# Fitting a minibinder to the strands and loops of a Rieske protein

The surface this binder covers is a patchwork of strands and loops, where hydrophobic side chains and glycines lie alongside a few charged residues. It belongs to a Rieske 2Fe-2S domain-containing protein from Xanthobacter, and its partner is a helical minibinder of 77 residues.

Target sequence: MRVKLCDLADLKEGTMLPVGIGYTLVLAVWPQGGAPRALQGLCPHAGELLIDARFDGRTITCRAHDWAFDAMTGTCTVGGVCTLVEYPSQIQEGEMFVDIEGVRPNDLRR

Starting binder: SREIMRHAEAKVQEVAAGVPGIRKSDIPSLADIVLRRLREEHGIPDTYDLRIAVRILLFPVAAAAAKERARAGLPNQ

Folding the sequences together gives this model.
């Protein structure tokens, strides 16, 4: 099922916005030079939520242990071997939508 | 389960209502309170998945409070 994630007016190129949807945290992420996308908001390392993660337009850095992720691929670039899952998303009339059904976030503690 | 999550949702609302102006930095401690009450009142064990879910449920409440402070010209955090 597709649900609204955010208004694009609240998301600028080079920024990200954490959004709670039910029991899932989703990051609305617009990498510099890329397109908006929806990534898991749970850091796979130790169960930290990426609510206050640093984002410089390319790299998302978890504040707990400084594990870092490339926003264009989801790949962990500092820390361990893992990825941030991408949820299917669409942009329609200035609004971003996401479908989280059937997609579990990566979690090394699981 | 749906039953456990309905209790978690209700308890988040009860605990959040008792903390005016909830901040994102309050989420870990408020989650501990919610989880303790779920265990004490309903016998629900404090599991890894439930702790994550409770923190996520608290996030929109803290985000809304932050938005309200910004609109009123008050400091965030």
């Amino acid at each position: 099922m597709r649900v609204k994630l955010c208004d694009l007016a609240d998301l600028k190129e080079g920024t990200m916005l954490p959004v709670g949807i039910g029991y899932t945290l989703v990051l609305a992420v617009w990498p510099q030079g890329g397109a908006p996308r929806a990534l898991q908001g749970l850091c796979p390392h130790a169960g930290e939520l990426l609510i206050d993660a640093r984002f410089d337009g390319r790299t998302i850095t978890c504040r707990a242990h400084d594990w870092a992720f490339d926003a264009m691929t989801g790949t962990c670039t500092v820390g361990g071997v893992c990825t941030l899952v991408e949820y299917p998303s669409q942009i329609q009339e200035g609004e971003m939508f996401v479908d989280i059904e059937g997609v579990r976030p990566n979690d090394l503690r699981r | 389960s749906r039953e456990i999550m309905r209790h978690a949702e209700a308890k988040v609302q009860e605990v959040a209502a008792g903390v005016p102006g909830i901040r994102k930095s309050d989420i870990p401690s408020l989650a501990d309170i919610v989880l303790r009450r779920l265990r004490e009142e309903h016998g629900i064990p404090d599991t890894y998945d439930l702790r994550i879910a409770v923190r996520i449920l608290l996030f929109p409440v803290a985000a809304a409070a932050a938005k309200e402070r910004a609109r009123a010209g008050l400091p965030n955090q």

Every structure and effect on binding here is computed, not measured, and reflects how a structure prediction judges the interface. Each mutant is compared with the template, meaning the best design so far.

## 1. E9I

Q: What happens when isoleucine replaces Glu9 in the binder's first helix?

A: E9I ranks far lower. Glu9 lies against the target's Tyr23 and hydrogen bonds to it, whereas Ile9 finds no lasting contact. A branched hydrocarbon seems a poor substitute for a longer, polar side chain here.

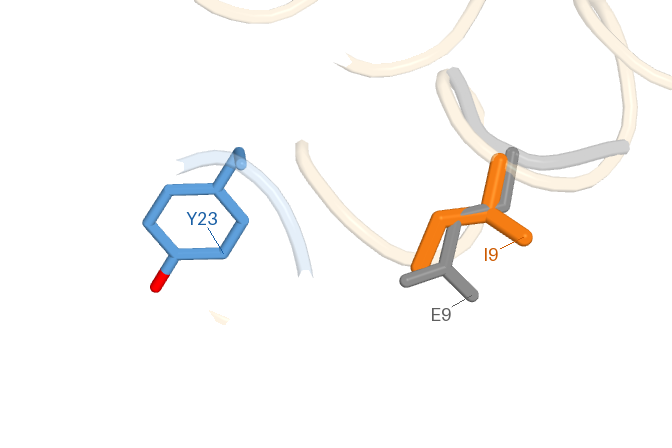
E9I beside the target's Tyr23, with the old side chain in gray, the new one in orange and the target in blue. The close-ups each come from a single predicted structure, whose polar contacts are dashed; a bond that most other predictions lack is treated as absent in the text.

## 2. F59I

Q: How does isoleucine fare in place of Phe59, in the third helix?

A: F59I is predicted to be deleterious. The ring rests on the target's Pro18, Leu25 and Ile51. Isoleucine keeps Ile51 and picks up Gly20 but loses Pro18 and Leu25, suggesting that it covers the strands less well. Contacts also shift around binder residues 48, 49 and 52, so the cause may not be entirely local.

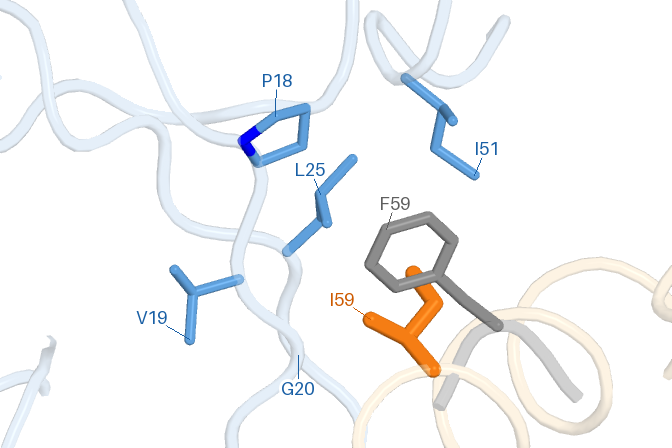
F59I with target residues Pro18, Val19, Gly20, Leu25 and Ile51.

## 3. I56V

Q: What comes of trimming the third helix's Ile56 to valine?

A: I56V ranks higher and becomes the template. Though one carbon smaller, valine touches the same target residues: Tyr23, Thr24, Leu25 and Leu49. The binder's Ala53 now meets Tyr23 too, so the smaller side chain may let the helix settle more snugly.

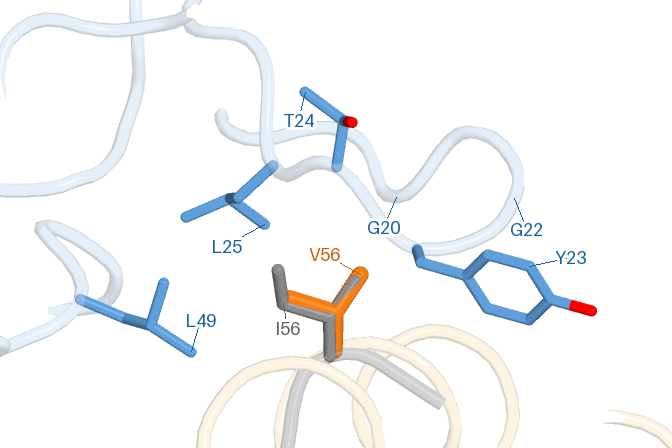
I56V among target residues including Tyr23, Thr24, Leu25 and Leu49.

## 4. I27L

Q: How does leucine compare with Ile27 in the second helix?

A: I27L is predicted to be neutral, and the template stays. Either isomer only grazes the target's Ile51, so moving the branch point probably has little to act on.

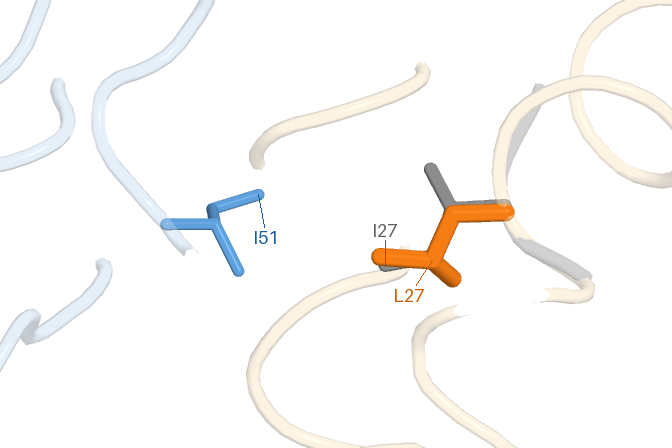
I27L near the target's Ile51.

## 5. M5W

Q: What does tryptophan do in place of Met5, in the first helix?

A: M5W ranks about level with the template and is not kept. Both side chains lean on the target's Tyr23, and the large indole ring finds no additional partner.

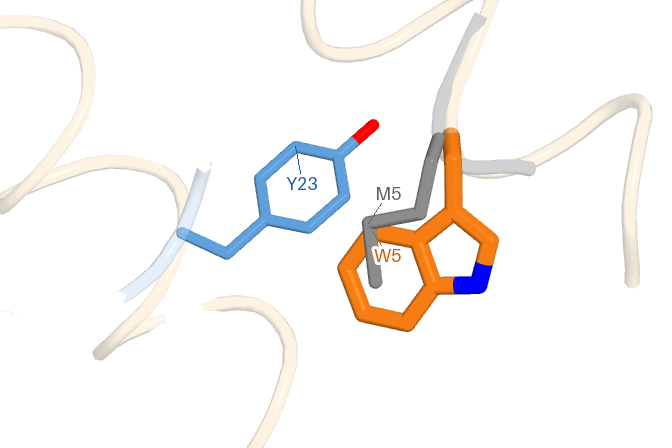
M5W beside the target's Tyr23.

## 6. K24I

Q: What if Lys24, in the second helix, becomes isoleucine?

A: The prediction for K24I is neutral, so lysine stays. Each residue sits against the target's Ile51, and in the mutant the binder's Tyr48 also reaches the target's Arg110. Lysine's hydrocarbon stem may already supply what Ile51 needs.

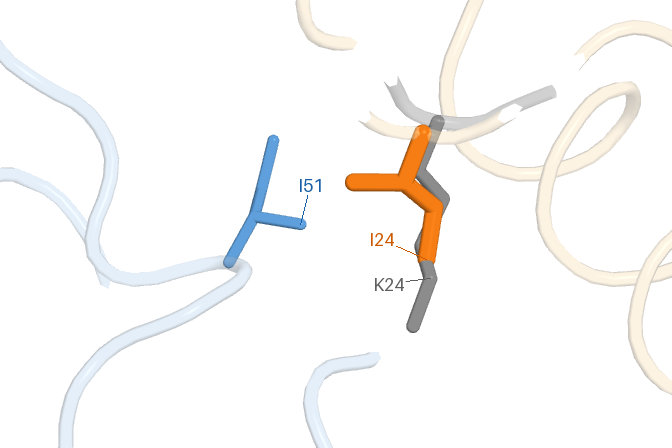
K24I next to the target's Ile51.

## 7. P60R

Q: How does the design respond to arginine at Pro60, in the third helix?

A: P60R is predicted to be beneficial and joins I56V in the template. Proline only brushes the target's Gly20, while arginine lies against it and hydrogen bonds to the backbone of Gly22. Glycines leave their backbone accessible, which plausibly suits a long hydrogen bond donor. Removing proline may also make the helix more regular, and this swap cannot separate the two effects.

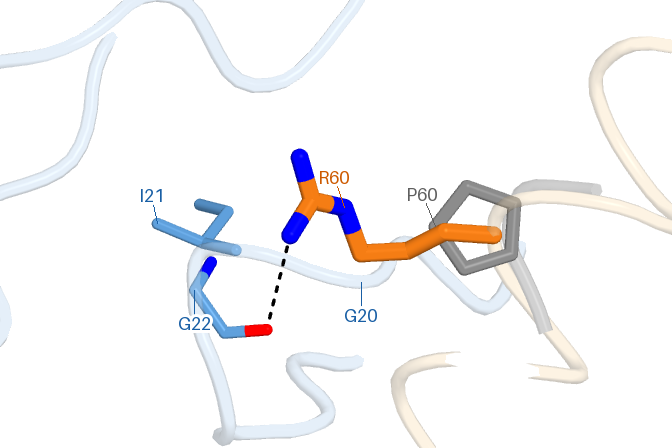
P60R with the target's Gly20, Ile21 and Gly22.

## 8. D49Y

Q: What follows when tyrosine replaces Asp49 in the third helix?

A: D49Y leaves the ranking about where it is. Aspartate's salt bridge with the target's Arg110 gives way to a hydrogen bond from tyrosine to the target's Asp107. One polar contact may offset the other, and the template keeps Asp49.

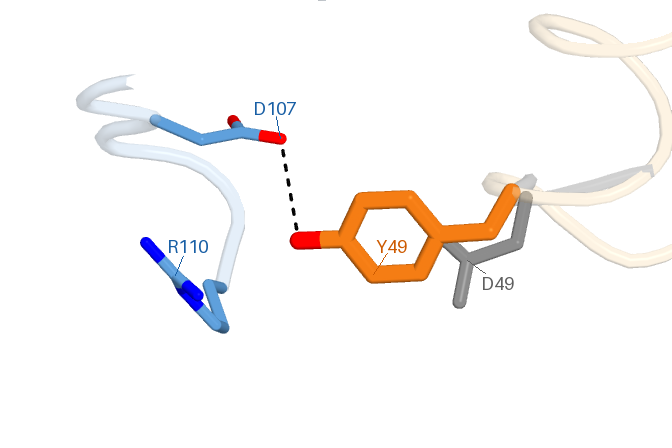
D49Y with the target's Asp107 and Arg110.

## 9. Y48N

Q: How does asparagine fare at the binder's neighboring Tyr48?

A: Y48N is predicted to be neutral and is not carried forward. Tyrosine touches the target's Gly47, Asp107 and Arg109, with a hydrogen bond to Asp107. Asparagine confines itself to Arg109, both touching it and hydrogen bonding to it. The ring appears dispensable, at least when another polar contact is available.

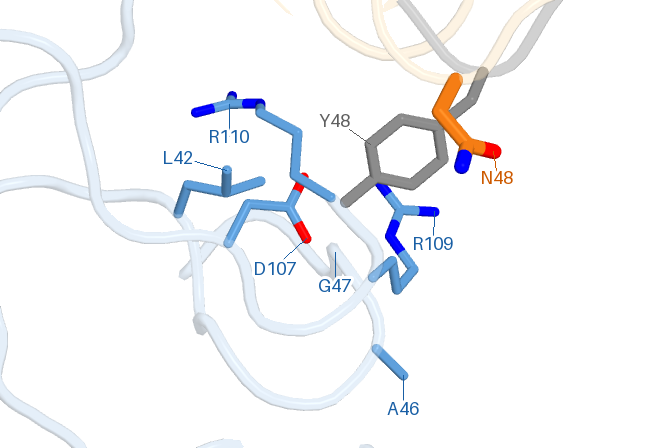
Y48N among target residues including Gly47, Asp107 and Arg109.

## 10. E9Q

Q: What happens when the binder's Glu9 becomes glutamine?

A: E9Q ranks about the same, so glutamate remains. Glutamine loses the hydrogen bond to the target's Tyr23 and only skims that residue. Neither this bond nor the negative charge therefore seems essential, and their loss alone cannot explain the steep fall with E9I. Isoleucine's shape or hydrophobicity may be responsible, but the contacts do not settle it.

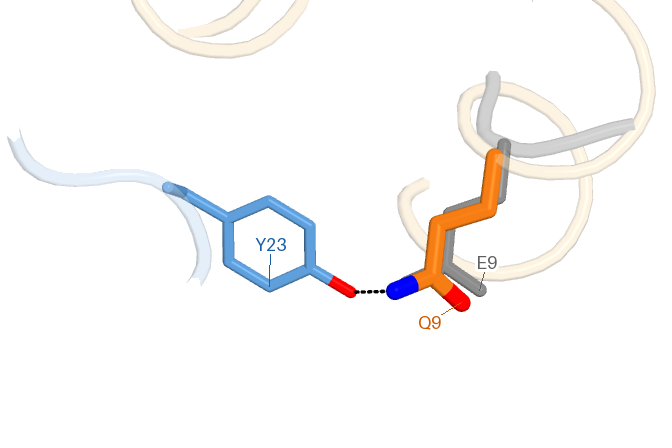
E9Q beside the target's Tyr23.

## 11. M5N

Q: What is the effect of asparagine at the binder's Met5?

A: M5N comes out neutral in the prediction, and Met5 stays. Asparagine meets the target's Tyr23, as methionine and tryptophan do. With such different side chains ranking alike, this position looks permissive.

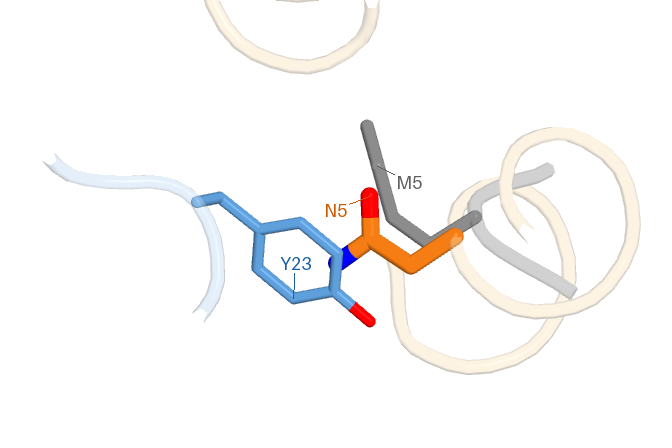
M5N next to the target's Tyr23.

## 12. V56R

Q: How does arginine fare in place of the binder's Val56?

A: V56R ranks far lower. In the current template, valine nestles against the target's Tyr23, Thr24 and Leu49. The mutant cannot be placed reliably on the target, so its contacts are unknown. A long, charged side chain probably fits badly in this close, largely hydrophobic space.

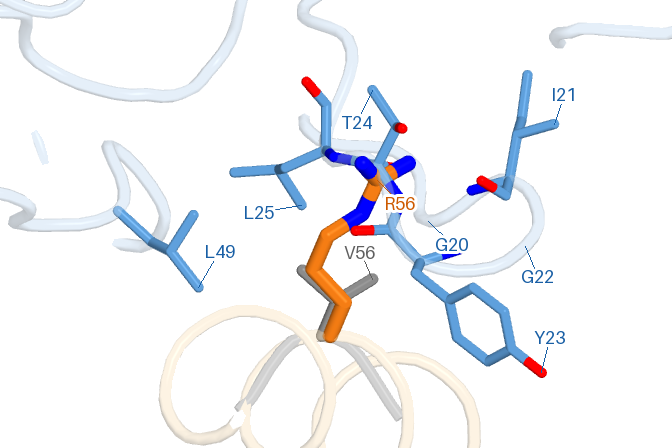
V56R laid onto the template's pose, among target residues including Tyr23, Thr24, Leu25 and Leu49.

## 13. Y48H

Q: What does histidine do at the binder's Tyr48?

A: Y48H ranks on a par with the template and is not adopted. Histidine loses the target's Gly47 but still touches Asp107 and Arg109 and keeps the hydrogen bond to Asp107. Elsewhere, the binder's Arg55 gains a salt bridge with the target's Glu48, while the binder's Asp49 comes near the like-charged Asp107. These changes may roughly cancel.

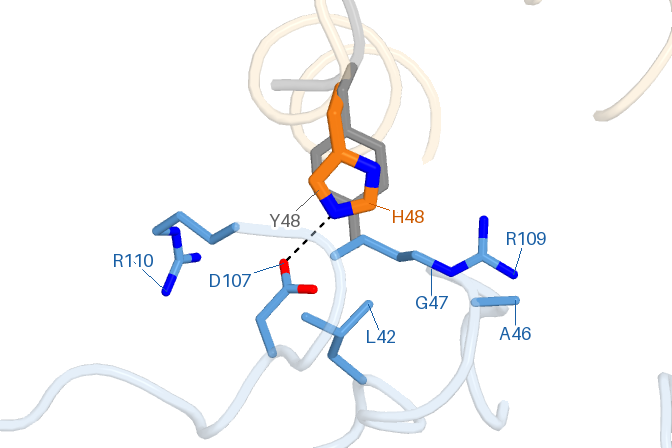
Y48H with target residues including Gly47, Asp107 and Arg109.

## 14. R55K

Q: How does lysine compare with Arg55 in the third helix?

A: R55K is predicted to be neutral, leaving the template unchanged. Arginine makes only glancing contact with the target's Gly47 and Leu49, whereas lysine rests more fully on Leu49. The charge is conserved, and the closer contact apparently counts for little.

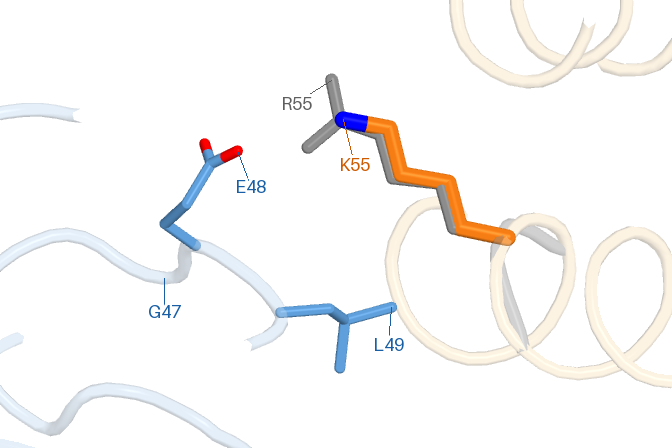
R55K near the target's Gly47, Glu48 and Leu49.

## 15. F59M

Q: What if the binder's Phe59 becomes methionine?

A: F59M ranks lower, so phenylalanine stays. In this template the ring spans the target's Pro18, Val19, Gly20, Leu25 and Ile51, of which methionine retains only Pro18 and Ile51. Together with F59I, this suggests that hydrophobicity alone is not enough and that the patch prefers a broad, flat ring.

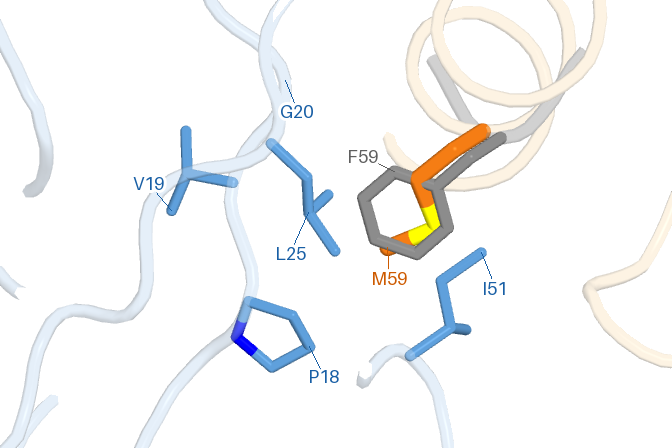
F59M with the target's Pro18, Val19, Gly20, Leu25 and Ile51.

## 16. V56H

Q: What comes of putting histidine at the binder's Val56?

A: V56H is predicted to be strongly deleterious. Valine's fit against the target's Tyr23, Thr24 and Leu49 gives way to a complex too uncertain to interpret. Histidine is usually uncharged, so bulk or polarity is the likelier problem shared with arginine.

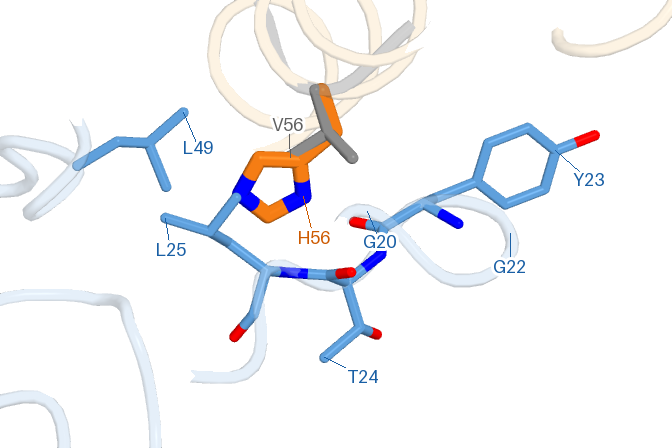
V56H overlaid on the template's pose, with target residues including Tyr23, Thr24, Leu25 and Leu49.

## 17. A53V

Q: How does valine fare at Ala53, in the third helix?

A: A53V ranks about the same and is not kept. Alanine and valine both touch the target's Tyr23. There seems to be room for the extra methyl groups, but they reach no new partner.

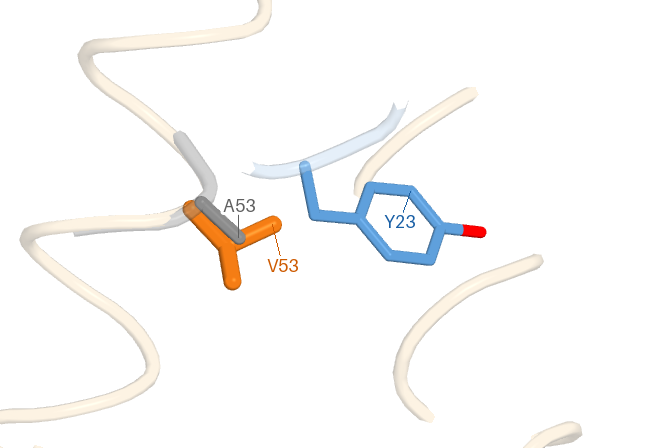
A53V beside the target's Tyr23.

## What this target wants from a binder

The best design carries I56V and P60R. It ranks far higher than the starting binder, and its interface is predicted with confidence.

Final binder: SREIMRHAEAKVQEVAAGVPGIRKSDIPSLADIVLRRLREEHGIPDTYDLRIAVRVLLFRVAAAAAKERARAGLPNQ

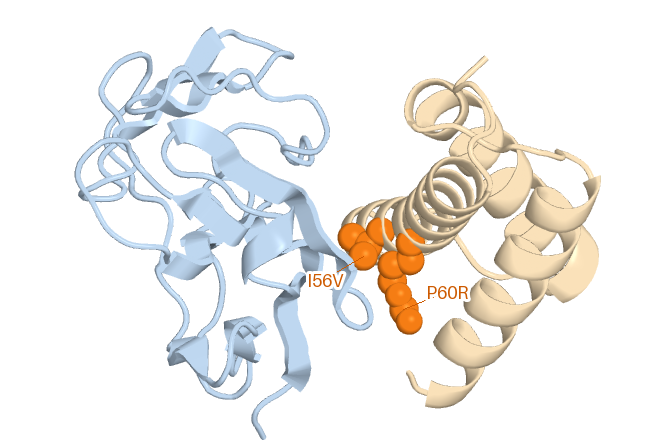
The whole final complex, with the target in pale blue, the binder in pale orange and the changed side chains, Val56 and Arg60, as orange spheres.

The predictions favor an interface built on the binder's third helix. Position 56 does best with a small hydrophobic side chain facing the target's Tyr23, Thr24 and Leu49, with valine ahead of isoleucine. At position 59 they favor an aromatic ring spread from the target's strands to Ile51. At position 60, arginine outranks proline, perhaps because it reaches the target's backbone at Gly22.

Around this core, position 9 appears to need a long polar side chain near the target's Tyr23, either glutamate or glutamine. Binder positions 48 and 49, which face a charged target loop, accept the alternative hydrogen bonding residues tried. Positions 5, 24, 27, 53 and 55 also tolerate their swaps without gaining from them.

The predictions argue against trading the ring at 59 for isoleucine or methionine. They argue most strongly against isoleucine at 9 and against bulky polar or charged side chains at 56.